Designing a minibinder against CtsR

A phenylalanine, with nonpolar neighbors and a charged rim around them, marked the binding site on the Bacillota transcriptional regulator CtsR. A 72-residue minibinder met this surface with a pair of helices and the loop between them. All structures and binding outcomes here were predicted by computation, and none were measured.

Target sequence: MVKLARLSNIIEEFIKTMLRSADDGIIEIKRNELAQQFDCAPSQINYVLTTRFTSDKGYYIESRRGGGGYIRIVRLNINDNEYINNLILNIIGDSITKTKAFSLIDNFIEEDILTEREGKIIKGVLSDRSLGECKDTNELRANILKNILIVLLS

Starting binder: SDEEEIEFYAIRIPGAIRIGIAILKRSGSKFNYEKLIDDLLKLLRKLIKNLPPASRKRLEKEFYRIAEEEKQ

Predicted starting complex, target first:
Amino acid sequence: MVKLARLSNIIEEFIKTMLRSADDGIIEIKRNELAQQFDCAPSQINYVLTTRFTSDKGYYIESRRGGGGYIRIVRLNINDNEYINNLILNIIGDSITKTKAFSLIDNFIEEDILTEREGKIIKGVLSDRSLGECKDTNELRANILKNILIVLLS
Amino acid sequence: SDEEEIEFYAIRIPGAIRIGIAILKRSGSKFNYEKLIDDLLKLLRKLIKNLPPASRKRLEKEFYRIAEEEKQ
Repeated sequence: MVKLARLSNIIEEFIKTMLRSADDGIIEIKRNELAQQFDCAPSQINYVLTTRFTSDKGYYIESRRGGGGYIRIVRLNINDNEYINNLILNIIGDSITKTKAFSLIDNFIEEDILTEREGKIIKGVLSDRSLGECKDTNELRANILKNILIVLLS
Repeated sequence: SDEEEIEFYAIRIPGAIRIGIAILKRSGSKFNYEKLIDDLLKLLRKLIKNLPPASRKRLEKEFYRIAEEEKQ
């Protein structure tokens, strides 16, 4: 409903404000404490987290085991790393072939940026067997690779 | 009405100063208090921009009161 959309936007902006204010870009929250503050159900907080704080938008979320319901939200700071930005914008771009992607992964393993195990997993995910063959496969490969590297190299 | 709904949510933004500070302190993060306050004030102003001037003034006054209170 319209009222829930406005509340979701307010909760989203509040969380983003806290993340921008934190020097390391990390906060830990409880769903219930935000739900109490904004007078909503914890499921509304979950909705905001799962729809507005995704990896393709530059966020990483994890639940802490045994942490009493705390959720860690991390804002990825890829814009301050010229190396990562150059990779994302100029080398991977909007489309990448399997051959180019695997060559990039091999270079990262050689430079100790990725482990061999990480490289094997990423190659498996990006293979034609995993992605299938269609006219948009190279665009899908680029999107997946960029999101993987955001998580691993930030 | 829209005005009542907007005011319902806007009245909670001054109180969000307290929980925002608590979250940042508990997380062990260094943070900029002035930036937090400035950004939360911008959120409040955006939300209330279409409310009557008296309502906007009252809500901003409450925001500054709580911000000053939490600065200690």

That phenylalanine, target F14, lay against binder A16 and L40. Along the binder's first helix, E5 paired with target R6, R12 with target D39 and R26 with target E33, while I23 rested on target M18, I29 and E33. The binder's loop hydrogen-bonded to the target's S21 to I26 stretch, and its second helix covered target I10, E13 and T17. Each mutant was made from the working design, meaning the best binder up to that point, and compared with it.

Mutant 1. Within the binder, I19→L and I37→V together increased the predicted affinity. On the first helix, L19 kept the isoleucine's contacts with target E33 and Q37 and also reached F14. Position 37, on the second helix, had no steady target contact before or after. Leucine branches farther from the backbone, which may have helped it meet the aromatic ring, but neither edit was tested alone. Both entered the working design.

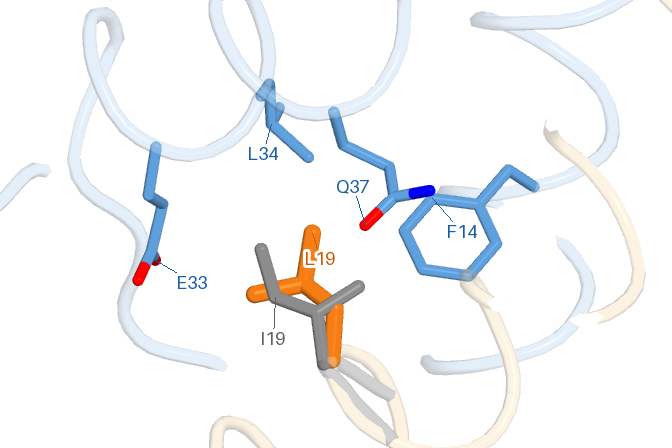
Binder I19→L, with the old side chain in gray, the new one in orange, and target F14, E33, L34 and Q37 in blue. Dashes in these pictures mark polar contacts in a single prediction; some don't hold up in repeat predictions, and the text doesn't count them.

Mutant 2. Against the working design, R12→A likely tied on predicted binding. Alanine gave up the salt bridge to target D39 but kept the backbone hydrogen bond to Q37 and the contact with F38. The charge pair apparently added little, as often happens where water competes for both partners. The edit was not kept.

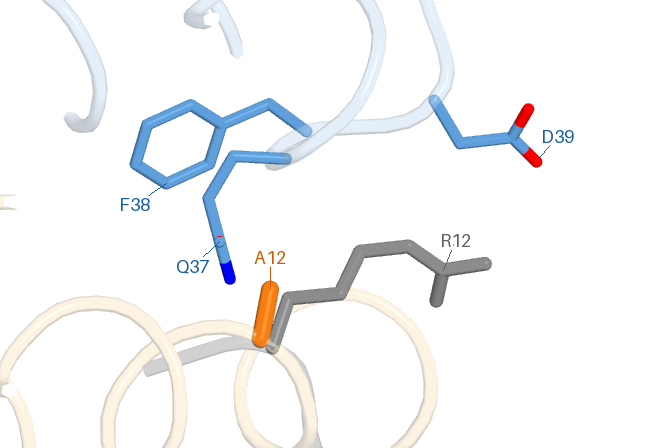
Binder R12→A beside target Q37, F38 and D39.

Mutant 3. When R12→P and S27→L were applied, predicted binding went down sharply. P12 kept the same contacts as alanine had, but proline lacks an amide hydrogen and may have strained the first helix. At that helix's end, L27 lay against target I26, I27 and E28, without the serine's hydrogen bond to the E28 backbone. Binder D2 and E5 also lost their salt bridges to target R6. Either edit could have been responsible, and both were dropped.

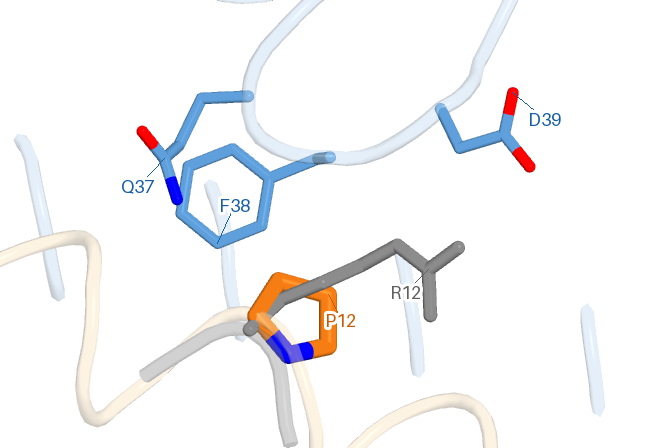
Binder R12→P beside target Q37, F38 and D39.

Mutant 4. The I23→L edit decreased the binder's predicted affinity. Isoleucine had touched target M18, I29 and E33, whereas leucine held only I29, and binder N32 and L36 lost their backbone hydrogen bonds to target S21. Since the two side chains are the same size, this patch seemed sensitive to shape. I23 stayed.

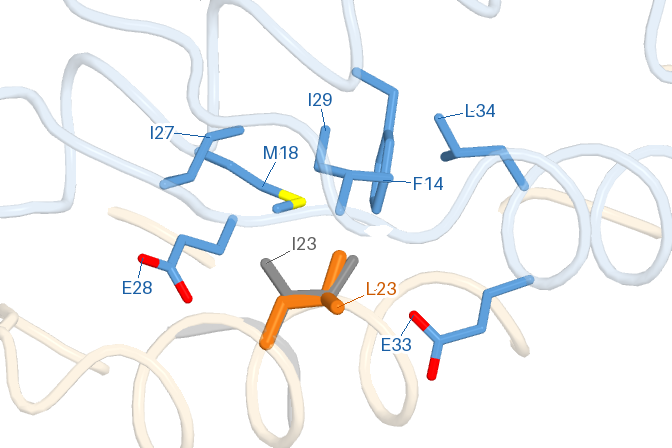
Binder I23→L among target F14, M18, I29, E33 and their neighbors.

Mutant 5. Compared with the working design, L47→E likely lost on modelled binding. On the second helix, leucine had leaned on target R6 and I10. Glutamate still touched I10 and formed a salt bridge and a backbone hydrogen bond with R6, but binder D2 lost its own bridge to that arginine. The new pairing may not have repaid the cost of putting a charge beside nonpolar I10. The leucine was retained.

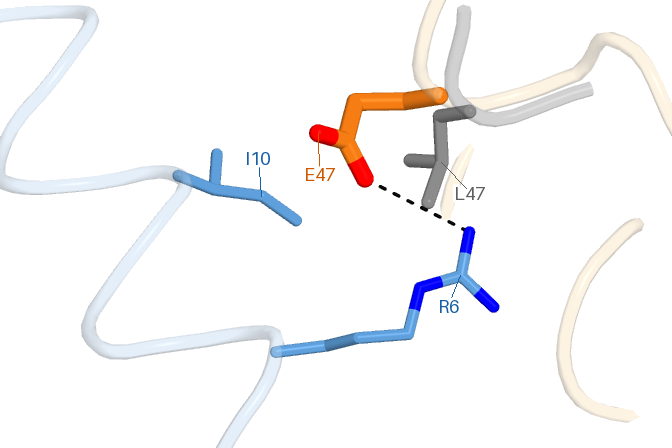
Binder L47→E with target R6 and I10.

Mutant 6. With I23→Y applied, computed binding went down. Tyrosine kept the isoleucine's partners, added target E28 and L34, and hydrogen-bonded to target E33 and the K30 backbone. Nearby, however, binder L19 came off target F14 and binder L24 came off target M18. The large ring may have won its contacts at the expense of its neighbors' nonpolar packing. It was not carried forward.

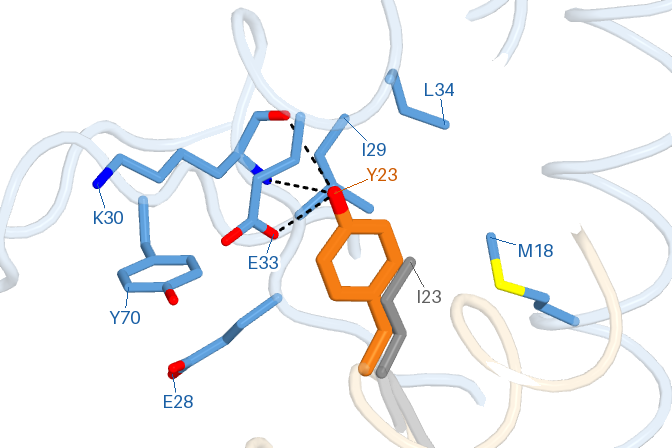
Binder I23→Y among target M18, E28, I29, K30, E33 and L34.

Mutant 7. Together, D2→I and A16→G decreased the predicted affinity. Near the binder's N terminus, I2 only grazed target R6, where aspartate had formed a salt bridge. G16 scarcely reached target F14 and Q37, against which alanine had rested. A lost charge pair, a missing methyl group and glycine's tendency to loosen helices were all plausible causes. Neither edit was kept.

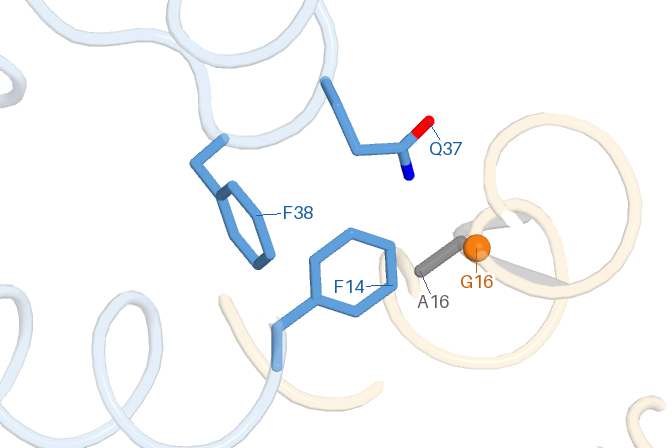
Binder A16→G with target F14, Q37 and F38.

Mutant 8. Against the working design, S29→Y was predicted to lose heavily on binding. In the binder's loop, serine had hydrogen-bonded to target D24 and the backbone of I26. Tyrosine lay against both residues but made neither bond, and distant contacts with target K3, R6 and D39 also fell away. A small polar side chain seemed to suit this close approach of the two chains, and S29 remained.

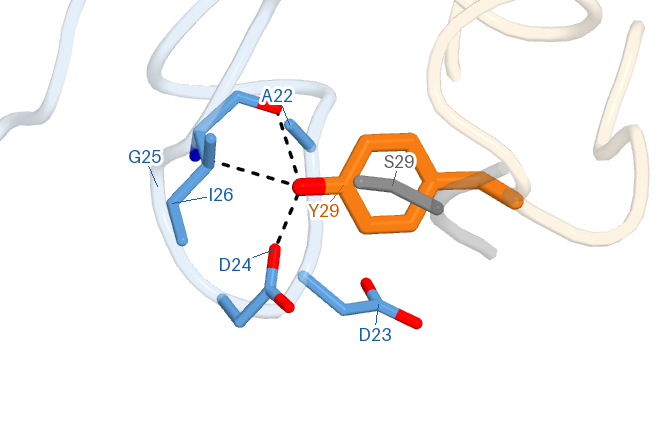
Binder S29→Y beside the target stretch from A22 to I26.

Mutant 9. When G20→S and K30→H were applied, predicted binding stayed about flat. On the first helix, S20 settled against target F14 and M18, which glycine had hardly reached. In the loop, H30 preserved the lysine's packing and backbone-to-backbone hydrogen bond with target D23, a bond that needs no particular side chain. The added contacts brought no clear net benefit, so the working design was unchanged.

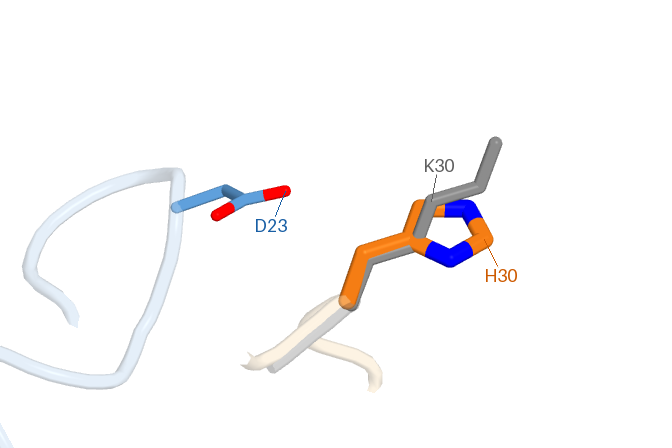
Binder K30→H next to target D23.

Mutant 10. Within the binder, E5→F and R26→W greatly decreased the expected affinity. F5 still touched target K3 and R6, but without the hydrogen bond to the K3 backbone or the salt bridge to R6. W26 kept only target Y70, giving up the E33 salt bridge and the bond to the E28 backbone. Aromatic packing apparently could not replace these polar links at opposite ends of the first helix, though each edit's share was unknown. Both were discarded.

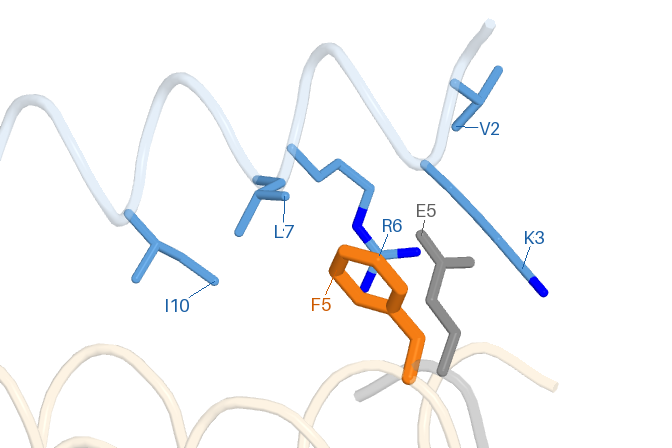
Binder E5→F among target V2, K3, R6, L7 and I10.

Mutant 11. Set against the working design, I23→L with F31→H likely lost on computed binding, and by a wide margin. This time L23 touched target F14, M18 and I29, though again not E33. In the loop, F31 had brushed target S21, A22 and D23, while H31 made no lasting contact. Binder S27 also let go of target I27 and E28. Because I23→L alone had cost less, the histidine probably added harm, perhaps by unsettling the loop. Neither edit was adopted.

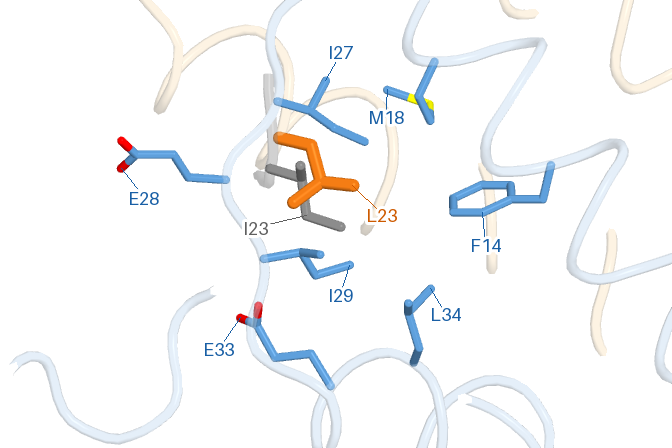
Binder I23→L with target F14, M18, I27, E28, I29 and E33.

Mutant 12. Once E5→D and L19→K were applied, modelled binding fell steeply. The shorter D5 formed a salt bridge with target K3 instead of R6. K19 paired with target E33 and still touched F14, but both it and binder A16 lost target Q37. Placing a charge beside the aromatic ring may have been costly, as may releasing R6. The working design kept E5 and L19.

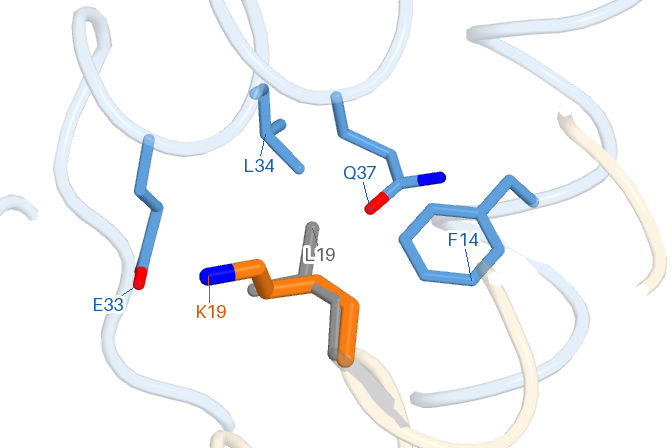
Binder L19→K with target F14, E33, L34 and Q37.

Mutant 13. The A16→R and S29→M edits greatly decreased the predicted affinity. The binder could not be placed reliably on the target, so there were no new contacts to interpret. Arginine may have been too large for the alanine's space against target F14 and Q37, and methionine lacked the hydroxyl that serine had offered to target D24 and I26. Both edits were left behind.

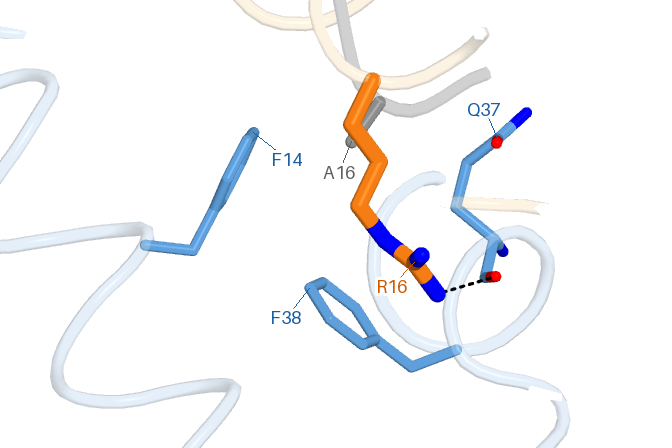
Binder A16→R with target F14, Q37 and F38.

Mutant 14. Against the working design, S29→M alone likely lost on predicted binding. The hydrogen bonds to target D24 and I26 disappeared, and methionine found no stable partner. As with tyrosine, a larger side chain seemed a poor substitute for serine, which stayed. The loss was milder than in mutant 13, suggesting that A16→R had done additional damage there.

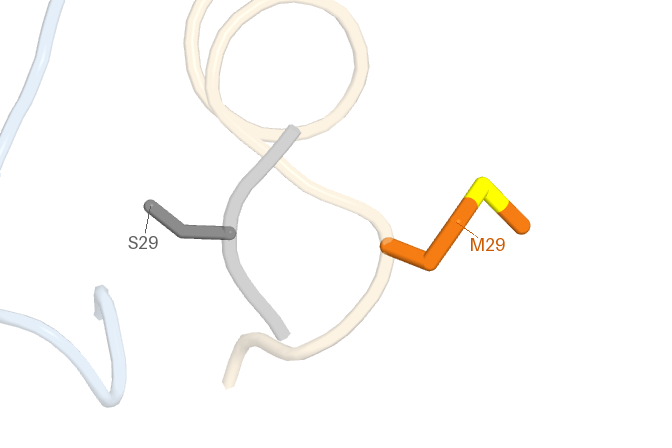
Binder S29→M, with the old binder laid onto the new pose and no target residue close enough to draw.

Mutant 15. When A10→R was applied, predicted binding went up. Neither residue at this first-helix position made steady contact with the target, so direct contacts did not explain the gain. Elsewhere, binder F8 moved from target D39 to L7 and I10, and binder A16 gained a backbone hydrogen bond to target Q37, while binder D2 and E5 lost contacts with target R6 and K3, respectively. The arginine may have acted indirectly, by changing how the helix sat. It joined the working design.

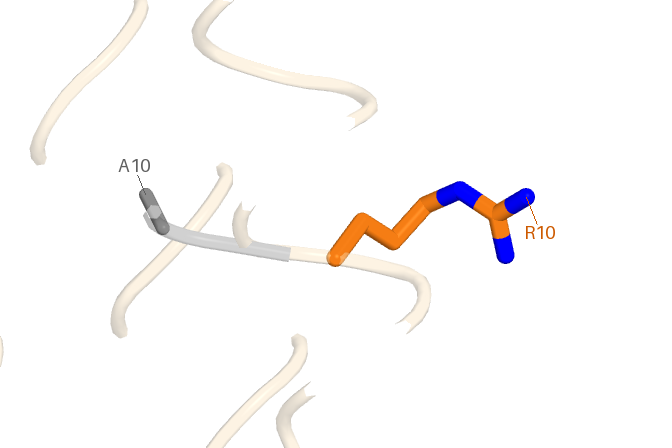
Binder A10→R, with the old binder laid onto the new pose and no target residue near enough to show.

Mutant 16. Within the binder, L24→M did not appreciably alter the predicted affinity. Methionine, late in the first helix, kept the leucine's contacts with target S21 and A22 and added M18, while binder R26 stopped packing against target E28. Either nonpolar side chain seemed to serve, and L24 stayed.

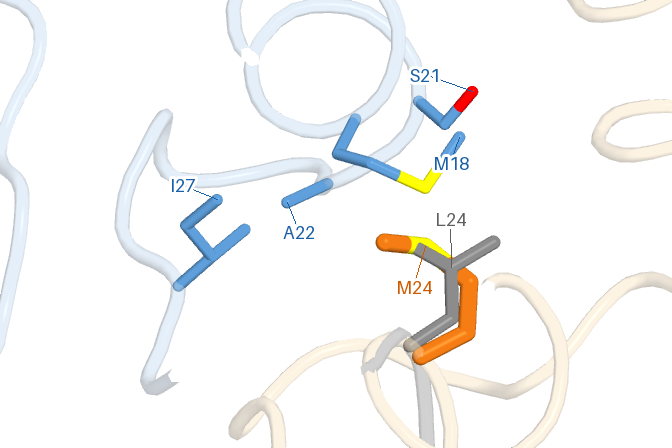
Binder L24→M with target M18, S21, A22 and I27.

The best design overall was mutant 15, which carried A10→R, I19→L and I37→V. It was predicted to bind far better than the starting binder, and its interface was modelled with confidence.

Final binder: SDEEEIEFYRIRIPGAIRLGIAILKRSGSKFNYEKLVDDLLKLLRKLIKNLPPASRKRLEKEFYRIAEEEKQ

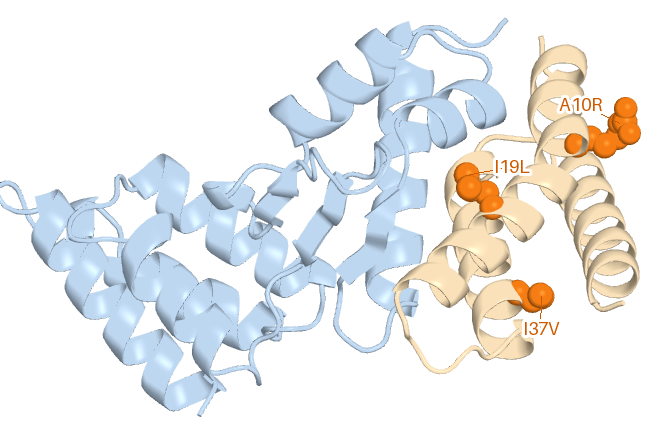
The whole final complex, with the target in pale blue, the binder in pale orange and the side chains that differ from the start as orange spheres.

For this target, the predictions favored a closely fitted nonpolar center. Binder L19, I23, L40 and L43 surrounded target F14, while binder F8, Y9 and L47 covered target I10. Position 23 preferred isoleucine to leucine or tyrosine, and position 47 preferred leucine to glutamate. Leucine at 19 and alanine at 16 were also favored, though only on the evidence of paired edits.

Around that center, the predictions favored specific polar links: serine at 29 against the target's loop and, again judging from paired edits, glutamate at 5 for target R6 and arginine at 26 for target E28 and E33. Arginine at 10 helped without a steady target contact, and positions 12, 20, 24 and 30 tolerated some change. The changes to avoid were bulk at 29 and, less certainly, proline or glycine substitutions in the first helix, new charges beside target F14, and the loss of binder F31.